# A minibinder against a Nocardia recombinase-type protein

The target is a resolvase/invertase-type recombinase catalytic domain-containing protein from Nocardia, or possibly one domain of it.

Target sequence: MKFRPTAVGYLRCDVSGAQQQWDEDQIRSVAKRMGYDLAKIVVVDGRGNERPLVGLKTTVTRLGAEAVFTASLAHFPGEDVPADLVRSVDVVTVSPENTYARAGASS

Starting binder sequence: DVDIEFLESVLYQLKRMYREFIEEGKEMSSFEMRNLKRYIFIMRYMKKEYGGAGNKKLKRIFREAGKRSDKLERKLKKQEEELRKAAQ

The predicted pose of the binder on its target:
């Protein structure tokens, strides 16, 4: 059992706008408080990007991440938790704080 | 080389979970159950390794964590059993 499981952050810079550094700081703070090793934050520009989650999914797989942290669901396509992402990792938002357990969890 | 700040954060999580899941009677999500297992393991492992060192901060941390961990583990095992039965 790992003391500090790996996490990856995710942000769309076009959603954060001027608050991007604040969103990154909040992601780092919450991940640390929950005992995760936040290995990196993947930042993409979602405007004109038909595949904004490819880099995140690649990074999650490469690093063996157990959770993805983001500022809010607004950073995801459709403003909802991506089903293919949450199939394999937990998703955590920080503003407000909510958790979305990986697939198979009903609650 | 003991990371006391990290252990304080784990204690903080155990206290929060004790309030929510023991005192308030809420059910844990699978995310919370996985993290609780990790927090309990960390505290018990660190107590075994460093509990005799005479450090006052560590003594307090392990004392405050121990009672909460025991009750939380019982609730955790109960919820895991209920989930296992529901999956049959």
């Amino acid at each position: 059992m790992k003391f500090r499981p790996t996490a990856v952050g995710y942000l769309r810079c076009d959603v954060s706008g001027a608050q991007q550094q604040w969103d990154e700081d909040q992601i780092r703070s919450v991940a640390k408080r929950m005992g995760y090793d936040l290995a990196k934050i993947v930042v993409v520009d979602g405007r004109g990007n038909e595949r904004p989650l490819v880099g995140l999914k690649t990074t999650v797989t490469r690093l063996g991440a157990e959770a993805v942290f983001t500022a809010s669901l607004a950073h995801f396509p459709g403003e909802d938790v991506p089903a293919d992402l949450v199939r394999s990792v937990d998703v955590v938002t920080v503003s407000p704080e909510n958790t979305y357990a990986r697939a198979g969890a009903s609650s | 080389d003991v990371d006391i700040e990290f252990l304080e954060s784990v204690l903080y999580q155990l206290k929060r979970m004790y309030r929510e899941f023991i005192e308030e009677g809420k059910e844990m999500s699978s995310f919370e159950m996985r993290n609780l297992k990790r927090y309990i393991f960390i505290m018990r492992y660190m107590k075994k390794e460093y509990g005799g060192a005479g450090n006052k901060k560590l003594k307090r941390i392990f004392r405050e964590a121990g009672k909460r961990s025991d009750k939380l583990e019982r609730k955790l095992k109960k919820q895991e059993e209920e989930l296992r039965k529901a999956a049959q």

All structures and effects described here come from computation, not from experiment.

## The binder's second helix and its surroundings

With Asn35Val installed, the binder is predicted to be far inferior to the starting design. Asn35, in the binder's helix 2, hydrogen-bonds to the target's Tyr36. The valine side chain cannot make this bond, and its branching near the backbone is also poorly suited to a helix. The missing bond is a plausible cause, although the variant cannot be placed reliably on the target. Asn35 stays.

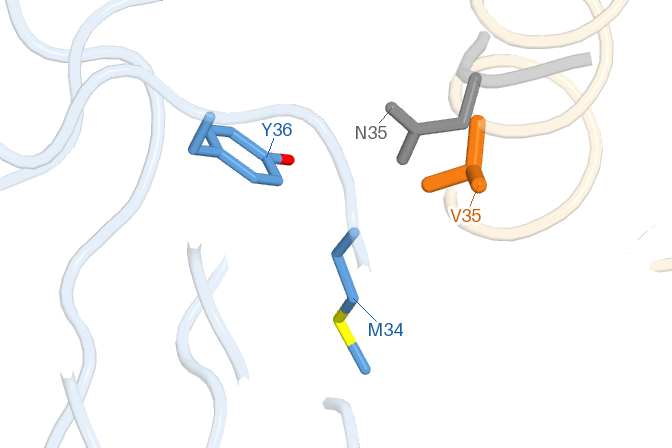
Asn35Val beside the target's Met34 and Tyr36, with the old side chain gray, the new one orange and target residues blue. Dashes in these pictures mark polar contacts in a single prediction; the description keeps to bonds found in a majority of the models.

When introduced into the starting design, Ser9Asp/Ser30Trp greatly impairs predicted binding. Ser9 in helix 1 only grazes the target's Arg33, as Ser30 in helix 2 does the target's Ala101. The variant has no dependable binding geometry. Tryptophan may be too large for the space at position 30, but its effect cannot be separated from that of the new charge at position 9.

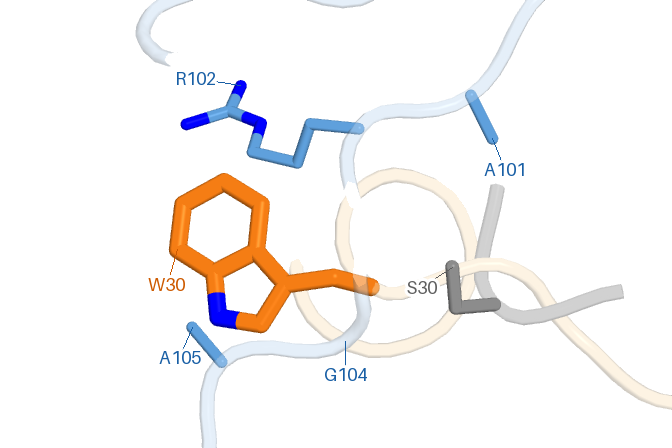
Ser30Trp with the target's Ala101, Arg102, Gly104 and Ala105.

With Tyr39Ser, the modelled complex seems much more loosely bound than the starting one. Tyr39 reaches from helix 2 to hydrogen-bond with the backbone of the target's Met34. Serine also carries a hydroxyl, but on a side chain probably too short to span that distance, and no convincing arrangement of the complex emerges.

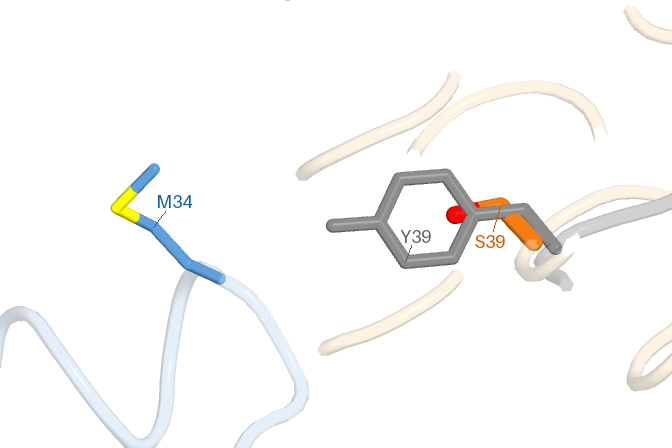
Tyr39Ser beside the target's Met34.

The next change is Lys37Arg, and the predicted outcome for binding is essentially no difference. Lys37 in helix 2 brushes the target's Met1, while arginine makes no lasting contact. Exchanging one positive side chain for another appears to matter little at this edge of the interface. The starting design is retained.

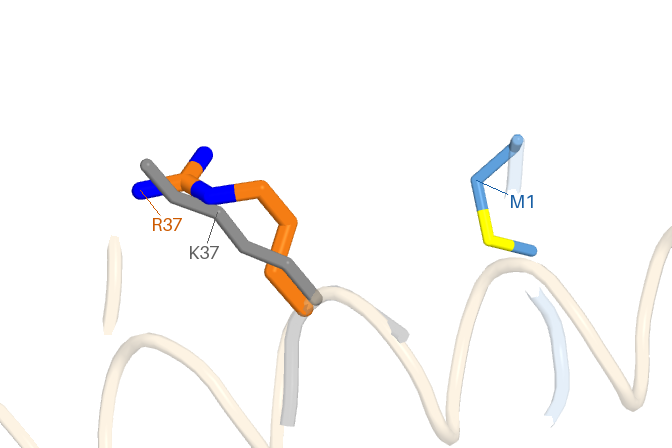
Lys37Arg with the target's Met1.

Of the starting design and the Ser30Leu/Tyr39Val variant, the better predicted binder is the starting design, by a wide margin. Valine cannot reproduce the hydrogen bond from Tyr39 to the target's Met34 backbone, and leucine adds bulk near the target's Ala101. Where the variant sits is uncertain. The result agrees with Tyr39Ser, although the leucine may contribute too.

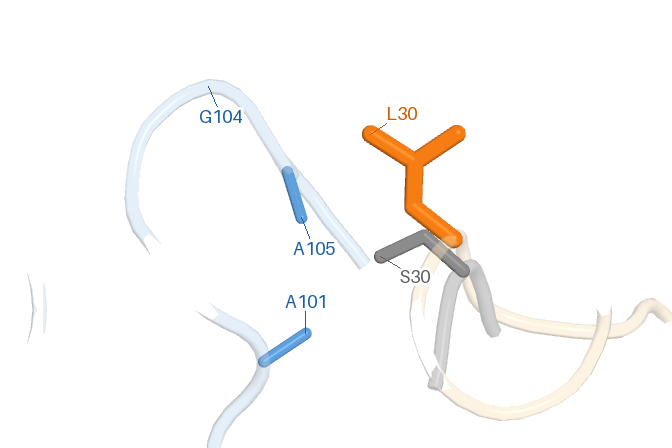
Ser30Leu with the target's Ala101, Gly104 and Ala105, the variant superimposed on the earlier design's pose.

For Tyr12Phe/Arg34Tyr, the prediction is a large loss of affinity. Arg34 in helix 2 forms a salt bridge with the target's Asp90 and lies against the target's Arg102 despite their like charges. Tyr12 in helix 1 lightly touches the target's Arg33. The variant gives up both a positive charge and the hydroxyl at position 12, and finds no clear placement. Losing the salt bridge is a likely cost, though this pair does not isolate it.

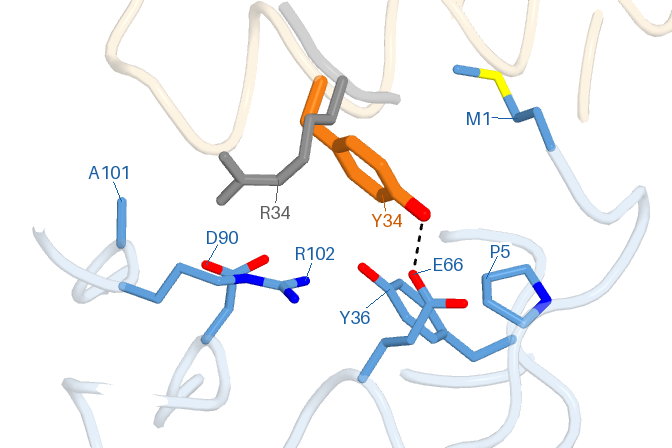
Arg34Tyr among the target's Met1, Pro5, Tyr36, Glu66, Asp90, Ala101 and Arg102.

## In and near the binder's loops

With Asp3Gln/Ser9Gln installed, the binder is expected to be inferior to the starting design. Asp3, in the binder's N-terminal loop, forms a salt bridge with the target's Arg4, whereas neutral Gln3 has no steady partner. Position 9 trades a glancing contact with the target's Arg33 for one with Lys32. Farther away, hydrogen bonds from the binder's Asn35 to the target's Tyr36, and from the binder's Arg38 to the target's Gly35 backbone, disappear. This suggests that the disturbance spreads to helix 2.

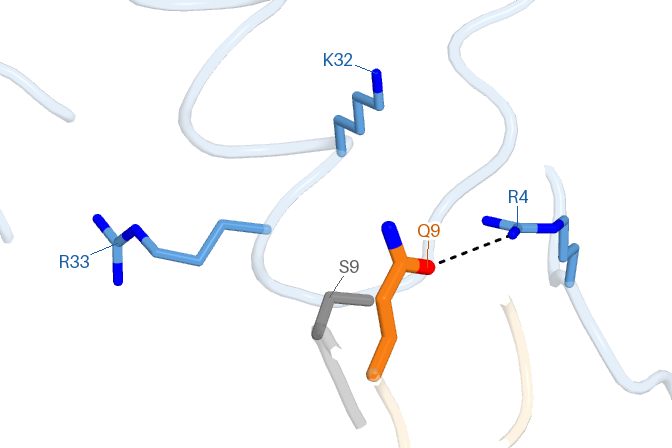
Ser9Gln with the target's Arg4, Lys32 and Arg33.

When introduced into the starting design, Ser29Asn improves predicted binding. Ser29, in the loop just before helix 2, has no persistent contact with the target, while Asn29 hydrogen-bonds to Thr99 on a target strand. The longer amide side chain apparently reaches a partner that serine cannot. This variant becomes the best design so far, and Asn29 is carried forward.

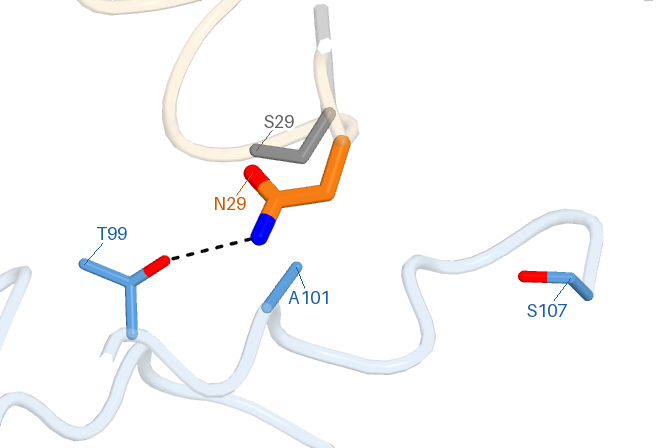
Ser29Asn with the target's Thr99, Ala101 and Ser107.

With Asp3Tyr, the modelled complex seems far more loosely bound than that of the best design so far. The salt bridge to the target's Arg4 goes, and tyrosine establishes nothing in its place. The binder's Gln13 also stops packing against the target's Met34, and its Arg38 against the target's Met1. Together with the earlier glutamine variant, this suggests that a negative charge at position 3 helps to seat the binder. Asp3 stays.

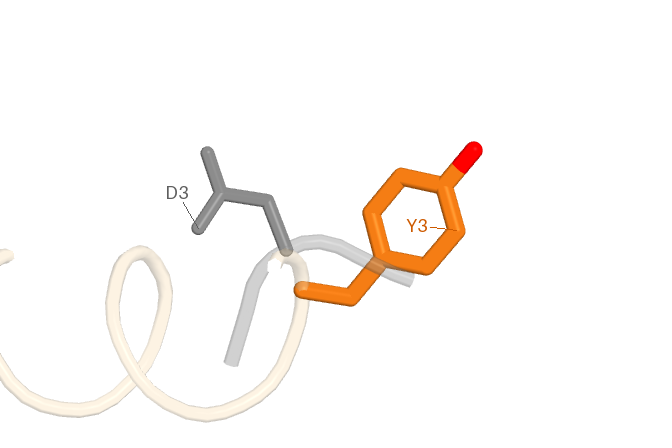
Asp3Tyr, with the old binder superimposed on the new pose and no target residue near enough to draw.

## Around the target's Arg33, Met34 and Asp90

The binder next receives Arg16Glu/Tyr39Leu, and the predicted outcome for binding is a steep decline. In the best design so far, Arg16 in helix 1 has no regular target partner, while Tyr39 both rests against the target's Met34 and bonds to its backbone. The variant yields no trustworthy complex. Leucine is hydrophobic but, like serine and valine, lacks tyrosine's far-reaching hydroxyl. That may explain the decline, though the charge reversal at position 16 could share in it.

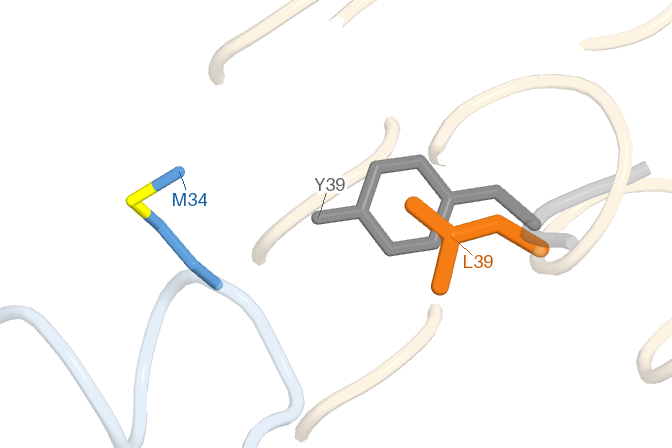
Tyr39Leu beside the target's Met34.

Of the best design so far and the Gln13Tyr/Ser30Tyr variant, the former is predicted to bind much better. Gln13 in helix 1 lies against the target's Arg33 and Met34 and hydrogen-bonds to the Arg33 backbone. The binder's Ser30 skims the target's Ala101 and Arg102. A rigid aromatic ring could crowd either site, but the variant's position is too uncertain to show whether it does.

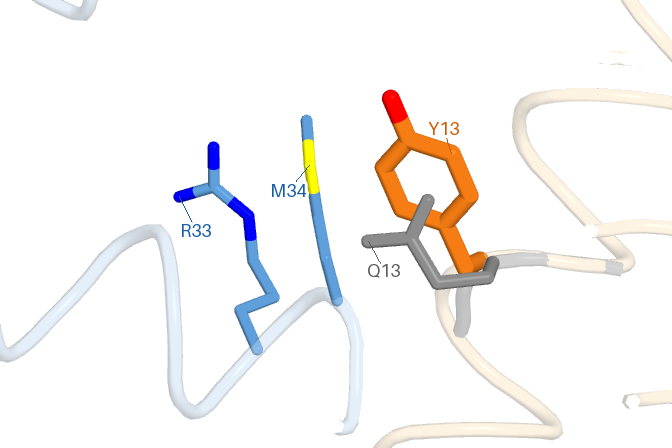
Gln13Tyr with the target's Arg33 and Met34, the variant superimposed on the earlier design's pose.

For Arg34Glu, the predicted outcome is a large loss of affinity. Glutamate keeps neither the salt bridge to the target's Asp90 nor the packing against its Arg102. An acid might seem a natural partner for Arg102, yet no such pair forms. The inference is that pairing with Asp90 matters more here than relieving repulsion between the arginines. The binder keeps Arg34.

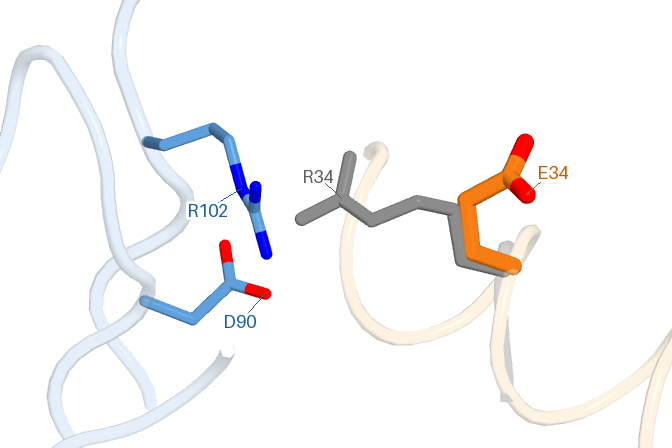
Arg34Glu with the target's Asp90 and Arg102.

With Gln13Met installed, the binder is predicted to be superior to the best design so far. Methionine gives up the hydrogen bond to the target's Arg33 backbone but still packs against Arg33 and Met34. It is flexible and similar in length to glutamine, with no amide that must shed water on burial. Nonpolar contact may therefore be worth more here than the bond. Met13 is carried forward with Asn29.

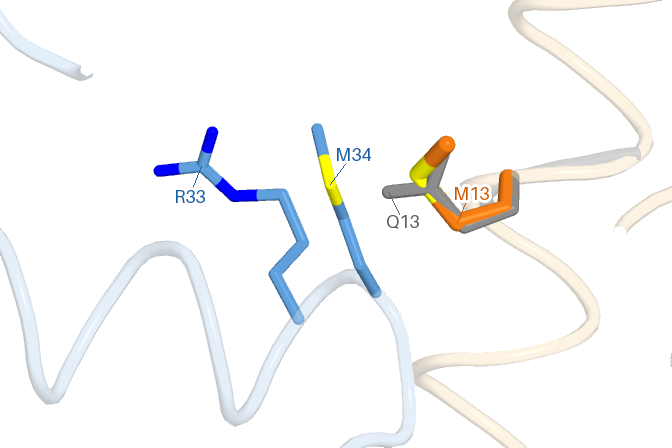
Gln13Met beside the target's Arg33 and Met34.

## The target's N-terminal segment and the neighbouring helix

With Met46Tyr, the modelled complex seems about as tightly bound as before. Both side chains reach from helix 2 to lie against the target's Phe3, and in the variant the binder's Arg38 also packs against that ring. The added contact brings no clear benefit. Position 46 appears to accept either large side chain, and Met46 is retained.

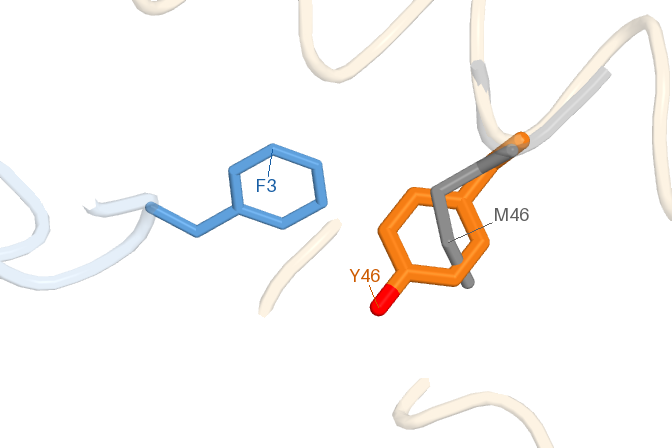
Met46Tyr beside the target's Phe3.

When introduced into the best design so far, Arg38Trp/Tyr39Asn severely impairs predicted binding. Arg38 in helix 2 lies against the target's Met1 and Pro5 and hydrogen-bonds to the backbone of its Phe3, Met34 and Gly35. Tryptophan cannot match arginine's fan of hydrogen-bond donors, and asparagine probably falls short of the Met34 backbone that Tyr39 reaches. No well-defined complex results, and either change could be responsible.

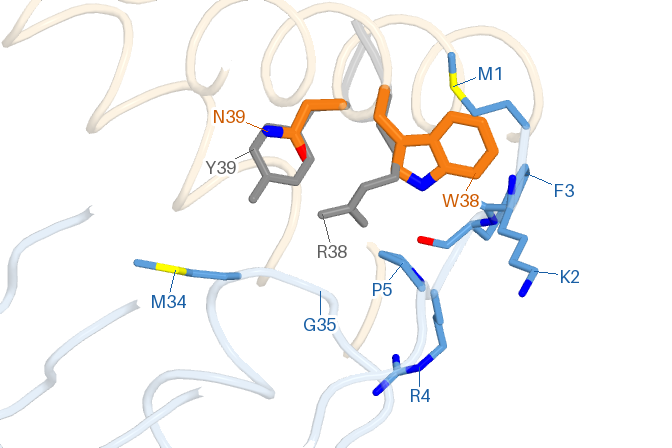
Arg38Trp/Tyr39Asn, superimposed on the earlier design's pose, with the target's Met1, Lys2, Phe3, Arg4, Pro5, Met34 and Gly35.

The next change is Tyr12Gln, and the predicted outcome for binding is a sharp decline. In the best design so far, Tyr12 in helix 1 packs against the target's Arg33, whereas glutamine holds no stable contact. An aromatic ring offers a broad surface to arginine's long chain and flat, charged tip, and losing that surface is the likely cause. Tyr12 stays.

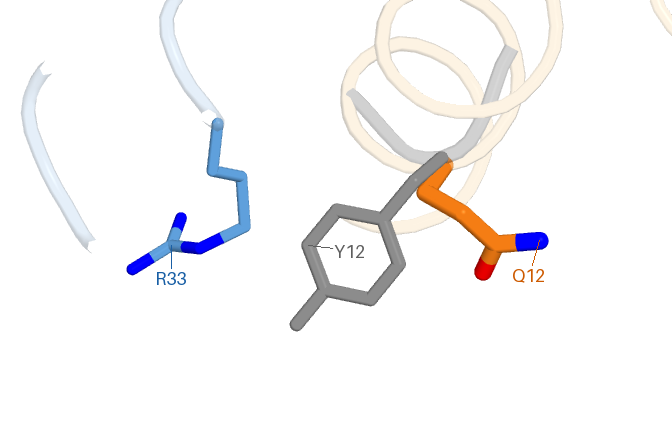
Tyr12Gln with the target's Arg33.

Between the best design so far and the Arg38Ala variant, the prediction strongly favors the former. Alanine removes the group that bonds to the target's backbone at Phe3, Met34 and Gly35, along with most of the chain that meets Met1 and Pro5. The variant cannot be positioned with confidence. Because this change stands alone, it supports the view that Arg38 is an anchor in its own right.

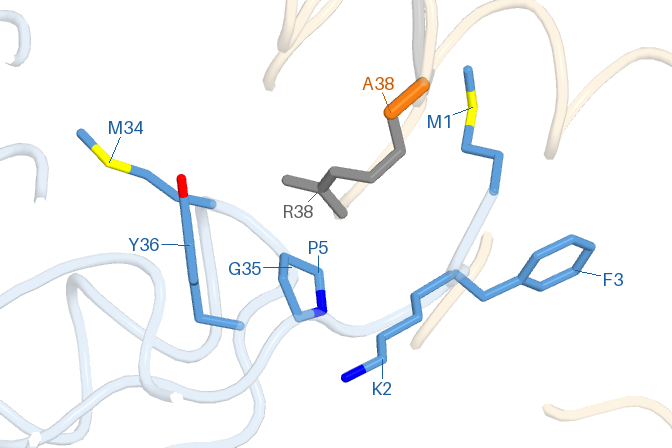
Arg38Ala, superimposed on the earlier design's pose, with the target's Met1, Lys2, Phe3, Pro5, Met34, Gly35 and Tyr36.

## The edges near the target's Arg33 and Ala101

For Ser9Asn/Ser30Gly, the predicted outcome is a gain of affinity. Asn9 lies against the target's Arg33, as Ser9 does in the best design so far. Gly30 keeps a faint contact with the target's Ala101 and loses the one with Arg102. New packing appears nearby, between the binder's Asn29 and the target's Ala101, and between the binder's Asn35 and the target's Tyr36. Glycine may let the start of helix 2 settle closer, but neither change can be credited alone. Both are kept.

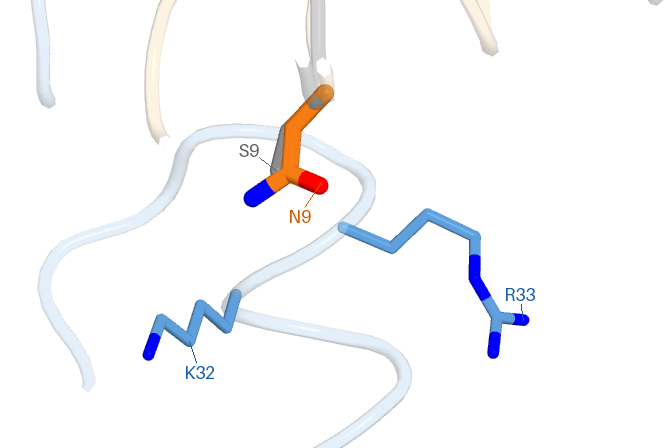
Ser9Asn with the target's Lys32 and Arg33.

## The interface as a whole

The best design overall carries Ser9Asn/Gln13Met/Ser29Asn/Ser30Gly and is predicted to bind far better than the starting design, with a confidently modelled interface.

Final binder sequence: DVDIEFLENVLYMLKRMYREFIEEGKEMNGFEMRNLKRYIFIMRYMKKEYGGAGNKKLKRIFREAGKRSDKLERKLKKQEEELRKAAQ

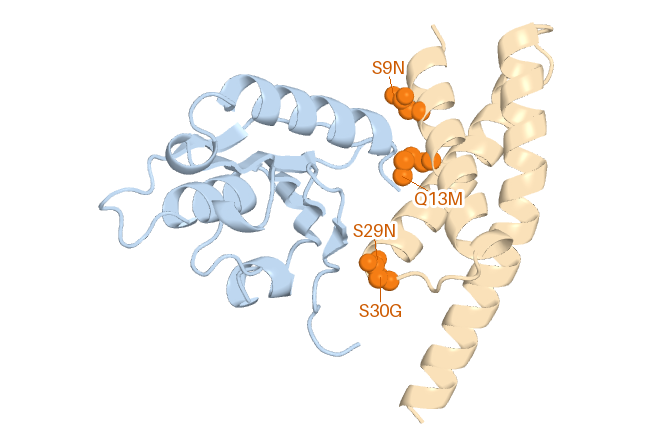
The final complex, with the target pale blue, the binder pale orange and side chains that differ from the start as orange spheres.

The predictions favor a binder whose helix 2 carries well-placed polar groups: Arg38 and Tyr39 for the target's backbone around Met34, Asn35 for its Tyr36, and Arg34 for its Asp90. Hydrophobic contacts flank this core. The binder's Phe31 covers a target patch that includes Tyr36 and Val92, while its Phe41, Ile42, Tyr45 and Met46 gather around the target's Phe3. Of these flanking positions only 46 is varied, and tyrosine serves about equally there.

Outside that helix, the predictions favor an acid at binder position 3 for the target's Arg4, an aromatic ring at 12 against Arg33, a flexible nonpolar chain at 13 against Arg33 and Met34, and an amide at 29 that reaches Thr99. The binder's Asn9 and Gly30 are favored as a pair.

They disfavor shortening the binder's Arg38 or Tyr39, replacing Asn35 with valine, removing the ring at 12, and giving up the charge of Asp3 or Arg34. Bulk at position 30 also looks best avoided, although every variant with a large residue there carries a second change.